The binder covers a stretch of beta strands on a PilZ domain-containing protein from Pseudoduganella, along with the loops that border it. The surface mixes small hydrophobic side chains with histidines and charged residues, and a helix lies at one edge. The binder is a nanobody of 115 residues, numbered sequentially along the chain rather than by an antibody scheme. All the structures and binding outcomes here are computed, and none has been measured.

Target sequence: MPEPISDQRRAHVRRLLKVEASLSDNASPHVWRAQLIDIARMGVGFVTSEVLPEEGHFVLDFRFPDSDIHDKVEIVIVYRRAIGTEGRYHYGARIHAMTQDCVDRIVEYVTRAEPHNGQLR

Starting nanobody: QVQLQESGGGLVQAGGSLRLSCAASGSISRLSSMTWYRQAPGKQREWVATMALLSPPHYASSVEGRFTLSRDNAKNTVYLQMNSLKPEDTAVYYCNLWENLKSYWGQGTQVTVSS

In the starting model, the nanobody's CDR2 loop gathers around target His96, while Ser33 of CDR1 hydrogen-bonds to target Glu74. CDR3 reaches the target's Asn26, Lys72 and Glu74, and framework Trp47 lies against its Glu55 to His57 segment. This nanobody is the first working design, meaning the best so far, on which each new design is built.

## Positions 50 and 53

The first design puts valine in place of Thr50 and arginine in place of Leu53, both in CDR2. The threonine rests against target His96, which the leucine only grazes. The predicted interface is about as stable as before, and neither substitution is kept.

Val50 still meets target His96, as one might expect of a side chain shaped like threonine. Arg53 finds no steady partner, suggesting that this position contributes little.

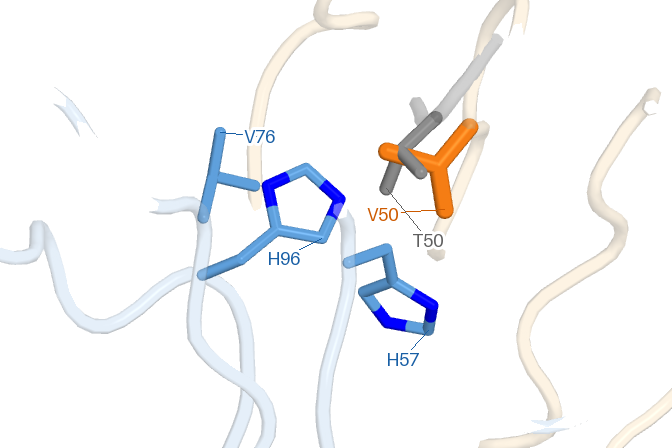
Valine (orange) in place of binder Thr50 (gray), with target His57, Val76 and His96 in blue. Throughout, dashed lines are the polar contacts of just the one model drawn; a bond that most other predictions lack is treated as absent in the text.

## Positions 52 and 54

Next come valine in place of Ala52 and phenylalanine in place of Leu54. The alanine sits against target His96, and the leucine against target Met42, His96 and Met98. Swapped into the working design, the pair impairs predicted binding.

The model cannot place this binder with confidence. Both side chains grow, so crowding near target His96 is a possible cause.

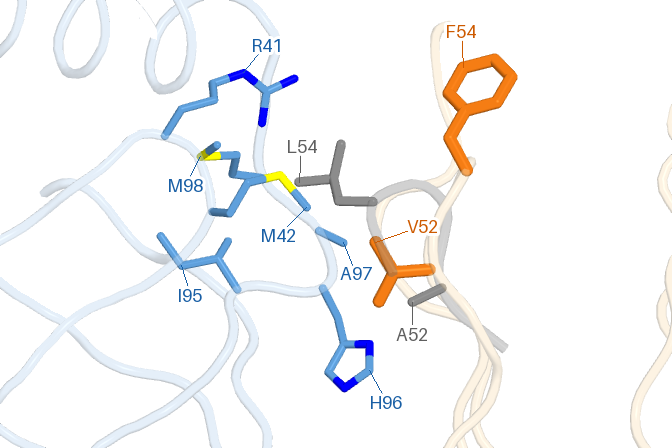
Phenylalanine at 54 and valine at 52, laid onto the earlier pose beside target Met42, His96 and Met98.

## Positions 52 and 98

This design has serine in place of Ala52, beside target His96, and phenylalanine in place of Trp98, the CDR3 residue lying against target Lys72 and Glu74. My reading of the prediction is that binding strengthens greatly, and this becomes the working design.

Ser52 hydrogen-bonds to both the backbone and the side chain of target His96. Phe98 lies against target Val59, Glu74 and Ala97. Elsewhere, binder Leu31 gains a backbone-to-backbone hydrogen bond with target Met98 and meets Gln100 and Val103 on the target helix, although binder Asn96 loses its bond to target Asn26. The hydroxyl probably satisfies polar groups with little added bulk, while the smaller ring may allow closer seating. I cannot divide the credit between them.

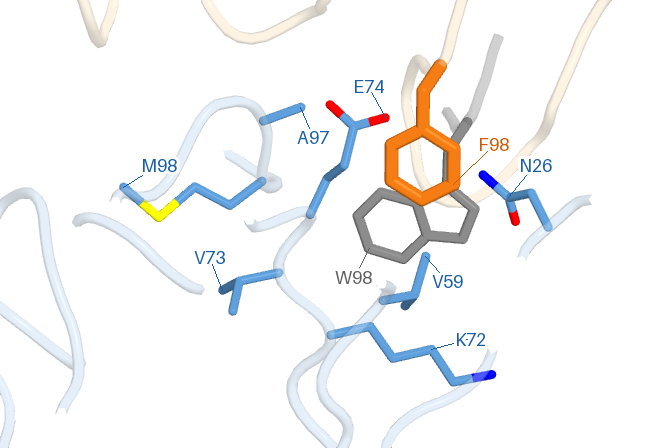
Phenylalanine in place of binder Trp98, with target Val59, Lys72, Glu74 and Ala97.

## Positions 31 and 56

Here arginine goes in place of Leu31, against the target helix, and valine in place of Pro56, which just brushes target Arg94 and His96. Predicted binding deteriorates sharply relative to the working design.

No reliable pose emerges. Arginine may fit poorly against target Val103, and removing the proline may loosen CDR2.

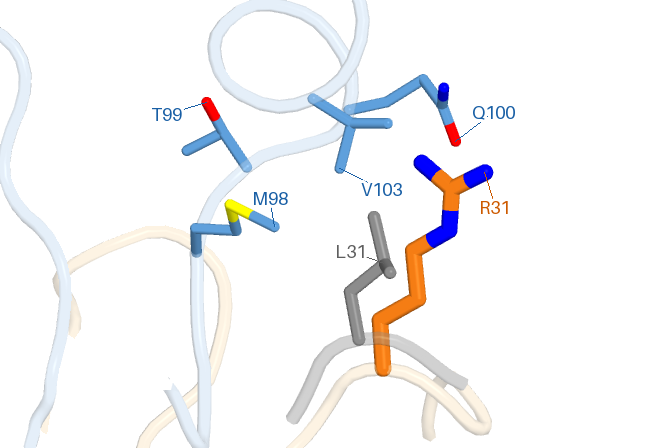
Arginine in place of binder Leu31, laid onto the earlier pose near target Met98, Gln100 and Val103.

## Positions 31 and 101

Two leucines become aromatic, with phenylalanine in place of Leu31 at the target helix and tyrosine in place of Leu101, which contacts target Lys72 and Thr99. The variant is predicted to bind less well.

Both rings keep the leucines' partners, and the backbone bond to target Met98 survives, so the contacts do not explain the decline.

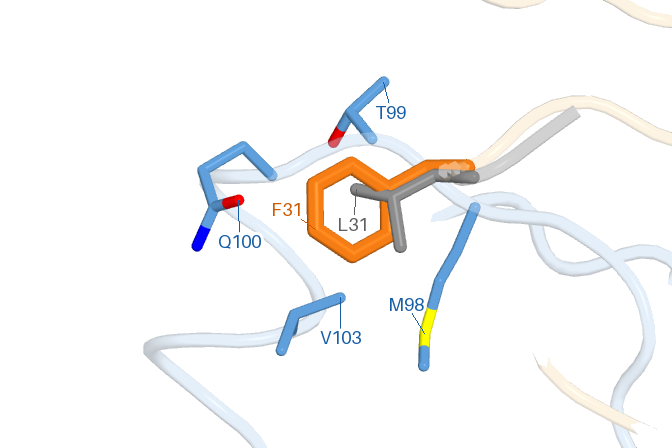
Phenylalanine in place of binder Leu31, beside target Met98, Gln100 and Val103.

## Positions 32 and 59

Glutamine goes in place of Ser32, which lightly touches target His96 and Ala97, and serine in place of Tyr59, which skims target Glu55. With these, the nanobody ranks below the working design in predicted binding.

Gln32 hydrogen-bonds to the backbone of target Met98, but binder Leu31 loses its own bond there, along with its helix contacts. Ser59 remains peripheral. The longer side chain at 32 may be displacing a more useful neighbour.

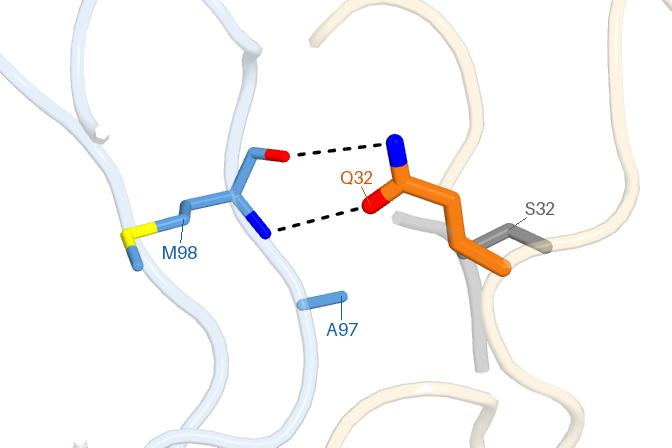
Glutamine in place of binder Ser32, with target Ala97 and Met98.

## Positions 51 and 52

This design carries threonine in place of Met51 and histidine in place of Ser52. The methionine hardly reaches target His96, whereas the serine is hydrogen-bonded to it. The modelled interface is much less stable.

The binder's placement is uncertain. I suspect that a histidine ring cannot fit where the serine sits, though replacing the methionine could also disturb the loop's support.

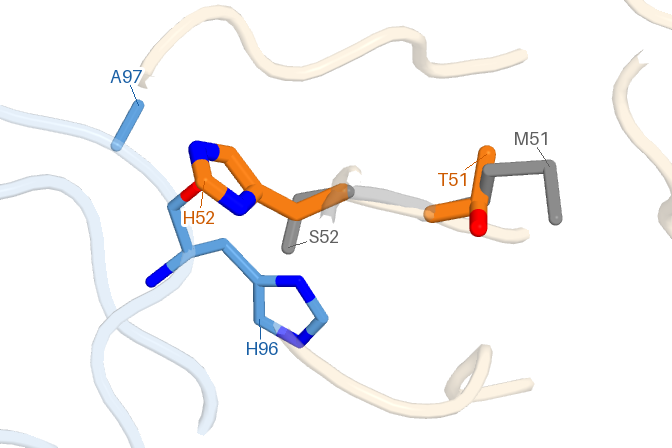
Histidine at 52 and threonine at 51, laid onto the earlier pose by target His96 and Ala97.

## Positions 55 and 98

Now phenylalanine goes in place of Ser55, which bonds to the backbone of target Ile95, and arginine in place of Phe98, which covers target Val59, Glu74 and Ala97. Together they severely impair predicted binding.

Phe55 spreads over target Met42 and Ile95 through Ala97 but lacks the hydrogen bond. Arg98 bonds to target Asn26 and gives up target Ala97, while binder Leu31 loses its backbone bond. The new contacts apparently do not repay those lost.

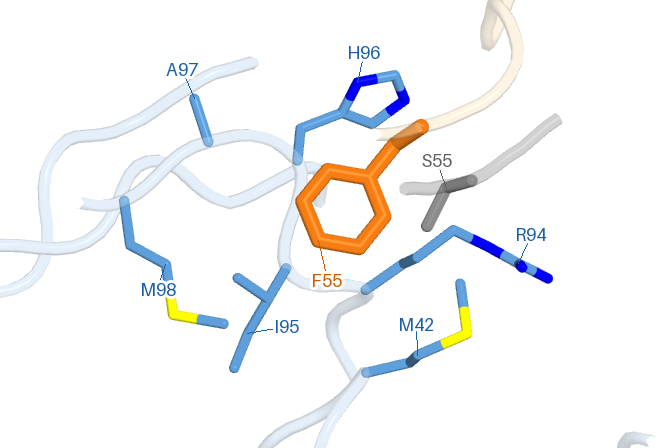
Phenylalanine in place of binder Ser55, among target Met42, Ile95, His96 and Ala97.

## Positions 32 and 103

The substitutions are aspartate in place of Ser32, at the edge of target His96 and Ala97, and asparagine in place of Ser103, which hydrogen-bonds to target Asn26. From the model, I expect much weaker binding.

There is no dependable structure to inspect. A carboxylate near target Ala97 could be costly to strip of water, and it seems the more disruptive change of the two.

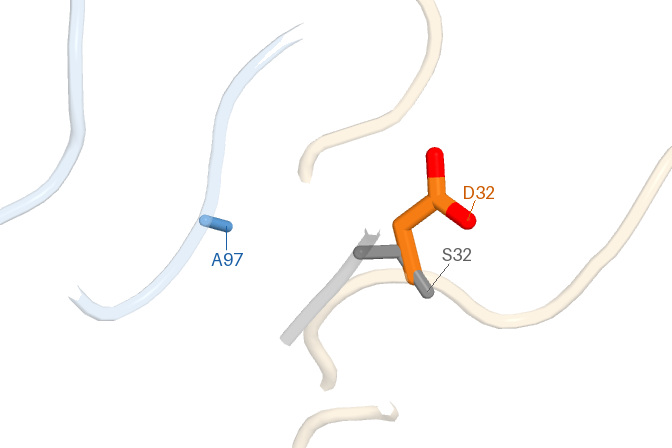
Aspartate in place of binder Ser32, next to target Ala97.

## Positions 54 and 55

Phenylalanine goes in place of Leu54 and valine in place of Ser55. The leucine nestles against target Met42, Ile95 and His96, and the serine bonds to the target backbone at Ile95. Computed binding falls relative to the working design.

Phe54 only grazes target Met42, and Val55 meets target Arg94 and His96 without the hydrogen bond. Either the poorer packing or the missing hydroxyl could be responsible.

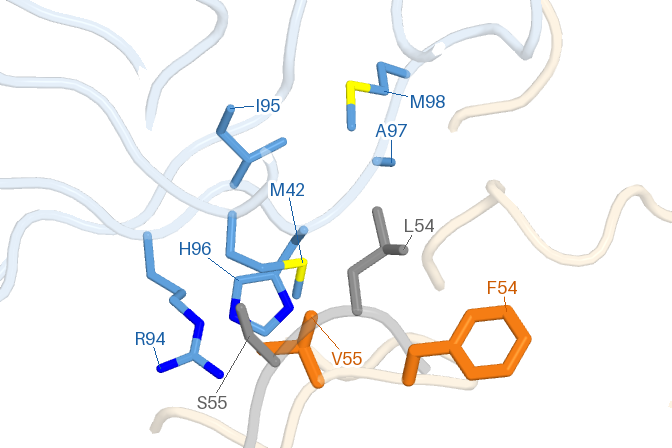
Valine at 55 and phenylalanine at 54, with target Met42, Arg94, Ile95 and His96.

## Positions 32 and 54

Here we have isoleucine in place of Ser32, close to target Ala97, and arginine in place of Leu54, which lies on target Met42, Ile95 and His96. This variant is predicted to bind far worse.

The model settles on no convincing pose. Arginine would bring charge to a largely hydrophobic patch, and a branched residue at 32 may crowd CDR1.

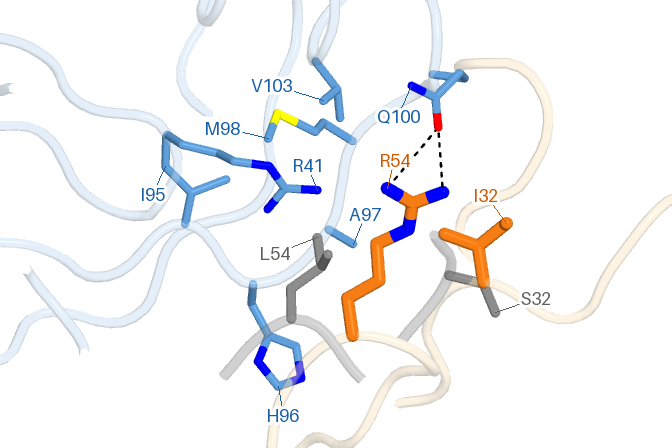
Arginine at 54 and isoleucine at 32, with target Arg41, Ile95, His96, Ala97 and Met98.

## Positions 50 and 54

Tyrosine goes in place of Thr50, which now hydrogen-bonds to target His57 and touches target His96, and aspartate in place of Leu54, beside target Met42 and Ile95. The resulting binder is expected to rank far below the working design.

Without a trustworthy pose, I can only infer that tyrosine is too large for the space by the histidines, or that aspartate is a poor match for the leucine's nonpolar partners.

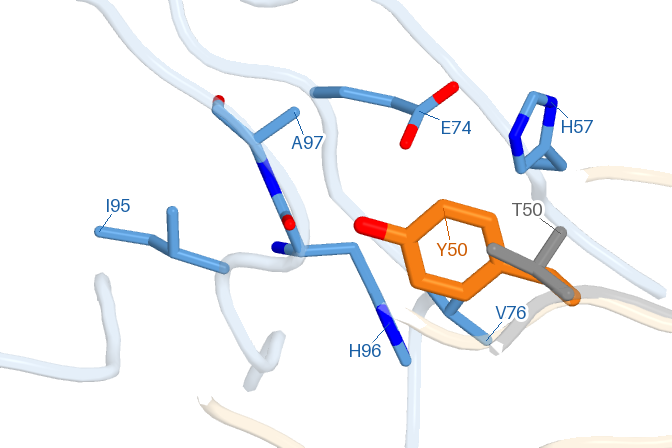
Tyrosine in place of binder Thr50, laid onto the earlier pose near target His57, Val76 and His96.

## Positions 31 and 98

Two side chains trade places: phenylalanine in place of Leu31, at the target helix, and leucine in place of Phe98, over target Val59, Glu74 and Ala97. The predicted interface is far less stable.

No pose is secure enough to read. Phenylalanine at 31 kept its contacts in an earlier design, which casts some suspicion on losing the ring at 98, without isolating that change.

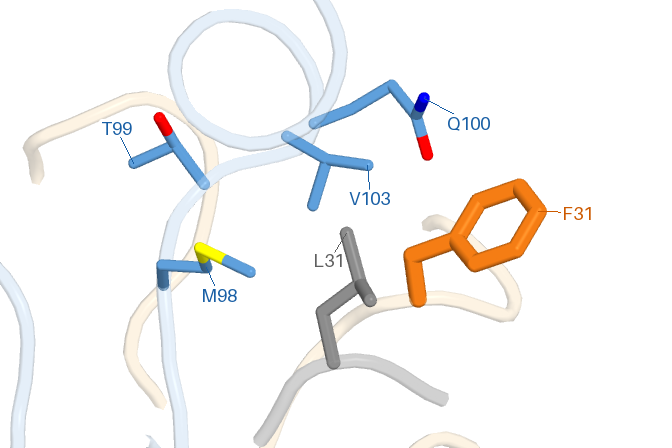
Phenylalanine in place of binder Leu31, with target Met98, Thr99, Gln100 and Val103.

## Positions 52 and 98 again

This design puts methionine in place of Ser52, the hydrogen-bonding partner of target His96, and valine in place of Phe98, which rests on target Val59, Glu74 and Ala97. Introduced into the working design, they greatly reduce predicted binding.

The complex is again poorly defined. Methionine adds bulk and removes the hydroxyl, while valine is probably too short to cover the ring's patch.

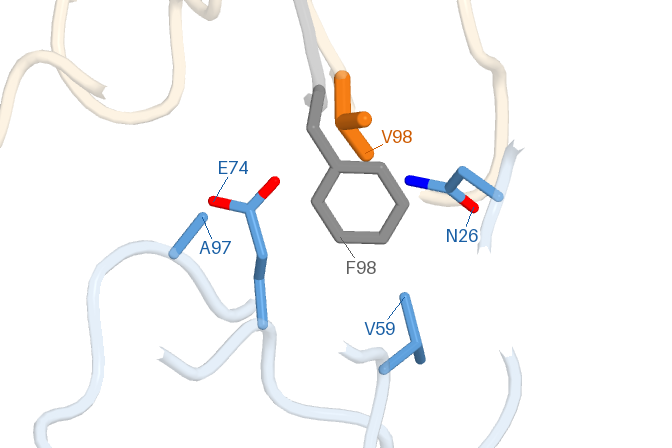
Valine in place of binder Phe98, laid onto the earlier pose by target Val59, Glu74 and Ala97.

## Positions 58 and 103

Alanine goes in place of His58 and asparagine in place of Ser103. The histidine contacts target Val76, Val78 and Arg94 and hydrogen-bonds to target His96, while the serine bonds to target Asn26. Going by the prediction, binding strengthens, and both substitutions join the working design.

Ala58 touches only target Val76, and Asn103 keeps the bond to target Asn26. Binder Ser55 gains contact with target Arg94, while binder Tyr37 loses a bond to target His57. The contacts offer no obvious explanation, though a smaller residue at 58 may let CDR2 settle more comfortably. Asparagine's acceptance here also points to aspartate at 32 as the earlier problem.

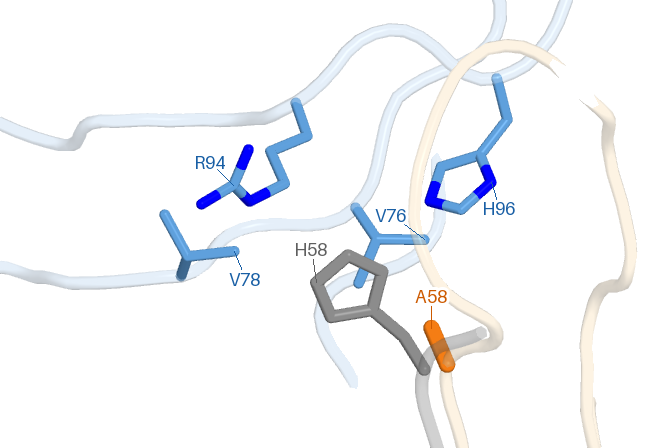
Alanine in place of binder His58, with target Val76, Val78, Arg94 and His96.

## Positions 98 and 103

Within CDR3, lysine goes in place of Phe98, on target Val59, Glu74 and Ala97, and threonine in place of Asn103, the partner of target Asn26. Modelled binding deteriorates steeply against the new working design.

The binder cannot be reliably positioned. Lysine might in principle pair with target Glu74, but it probably cannot replace a flat, nonpolar ring. Threonine's share is unknown.

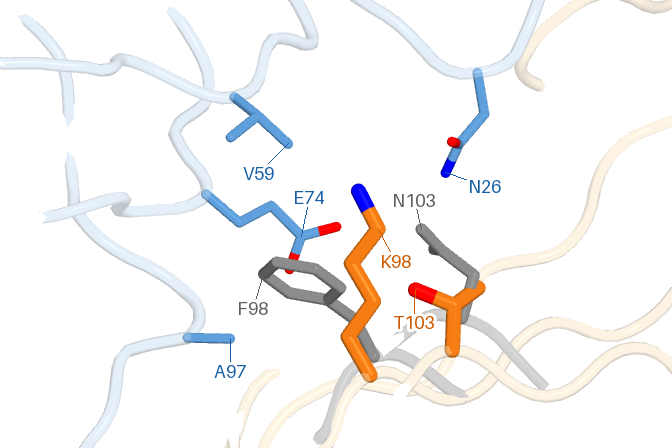
Lysine at 98 and threonine at 103, laid onto the earlier pose near target Asn26, Val59 and Glu74.

## Positions 31 and 32

In CDR1, isoleucine goes in place of Leu31, which holds target Met98, Gln100 and Val103, and proline in place of Ser32, which skims target His96 and Ala97. The variant is expected to bind worse.

Ile31 makes no lasting contact, and Pro32 scarcely reaches target His96. Both residues restrict the backbone, so the loop may no longer adopt the shape that pairs with target Met98.

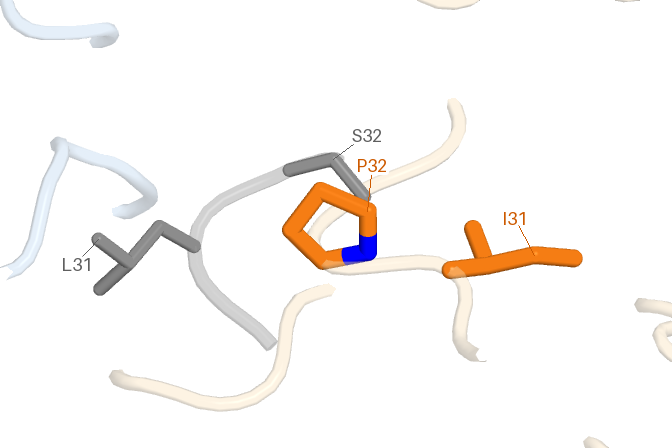
Isoleucine at 31 and proline at 32, with the old binder laid onto the new pose and no target residue close enough to draw.

## Positions 55 and 101

Leucine goes in place of Ser55, which bonds to the backbone of target Ile95, and tyrosine in place of Leu101, against target Lys72 and Thr99. With these, predicted binding ranks far below that of the working design.

Leu55 contacts target Met42, Arg94 and His96 but loses the hydrogen bond. Tyr101 bonds to the backbone of target His70 and leaves target Thr99. Binder Leu31 loses its backbone bond, as it did in the design with Phe55, so bulk at 55 may shift the whole binder.

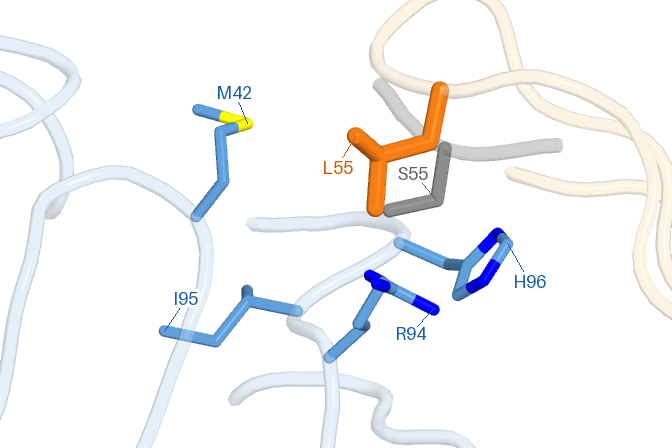
Leucine in place of binder Ser55, with target Met42, Arg94, Ile95 and His96.

## Positions 32 and 52

This design has asparagine in place of Ser32, near target His96 and Ala97, and the original alanine in place of Ser52, which hydrogen-bonds to target His96. The computed interface is much less stable.

Ala52 still touches the histidine but makes no hydrogen bonds to it, and Asn32 only brushes target Ala97. Binder Leu31 loses its backbone bond and helix contacts. This supports a role for the hydroxyl at 52, although the design with glutamine at 32 lost the same CDR1 contacts.

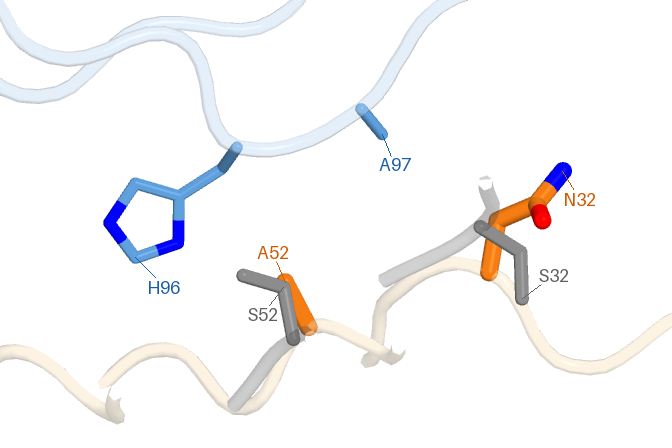
Alanine at 52 and asparagine at 32, beside target His96 and Ala97.

## What this surface asks of a binder

The best design overall carries serine in place of Ala52, alanine in place of His58, phenylalanine in place of Trp98 and asparagine in place of Ser103. It is predicted to bind far better than the starting nanobody.

Final sequence: QVQLQESGGGLVQAGGSLRLSCAASGSISRLSSMTWYRQAPGKQREWVATMSLLSPPAYASSVEGRFTLSRDNAKNTVYLQMNSLKPEDTAVYYCNLFENLKNYWGQGTQVTVSS

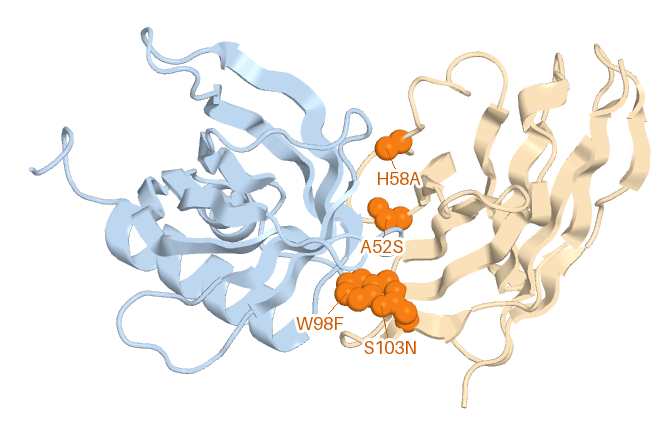
The whole final complex, with the target pale blue, the binder pale orange and the side chains that differ from the start as orange spheres.

The predictions favor a binder that hydrogen-bonds to the target's exposed backbone from Ile95 to Met98. Serines at binder positions 52 and 55 reach target His96 and Ile95 respectively, and leucine at 31 pairs its backbone with target Met98 while leaning on the helix. Around these bonds, the models prefer leucine at 54 for the patch around target Met42, phenylalanine at 98 over target Val59, Glu74 and Ala97, and leucine at 101 by target Lys72 and Thr99.

Modest side chains suit the supporting positions: serine at 32, threonine at 50, alanine at 58, and asparagine or serine at 103 for target Asn26. The binder's Ser33, Tyr37, Trp47, Ser61 and Trp105 also contact the target but are never varied.

The predictions argue against bulk at 32, 50, 52 or 55, against charge at 31, 54 or 98, and against losing the ring at 98. Because the substitutions all come in pairs, these individual preferences remain inferences. Taken together, they favor preserving the close fit to the target backbone over adding contacts with larger side chains.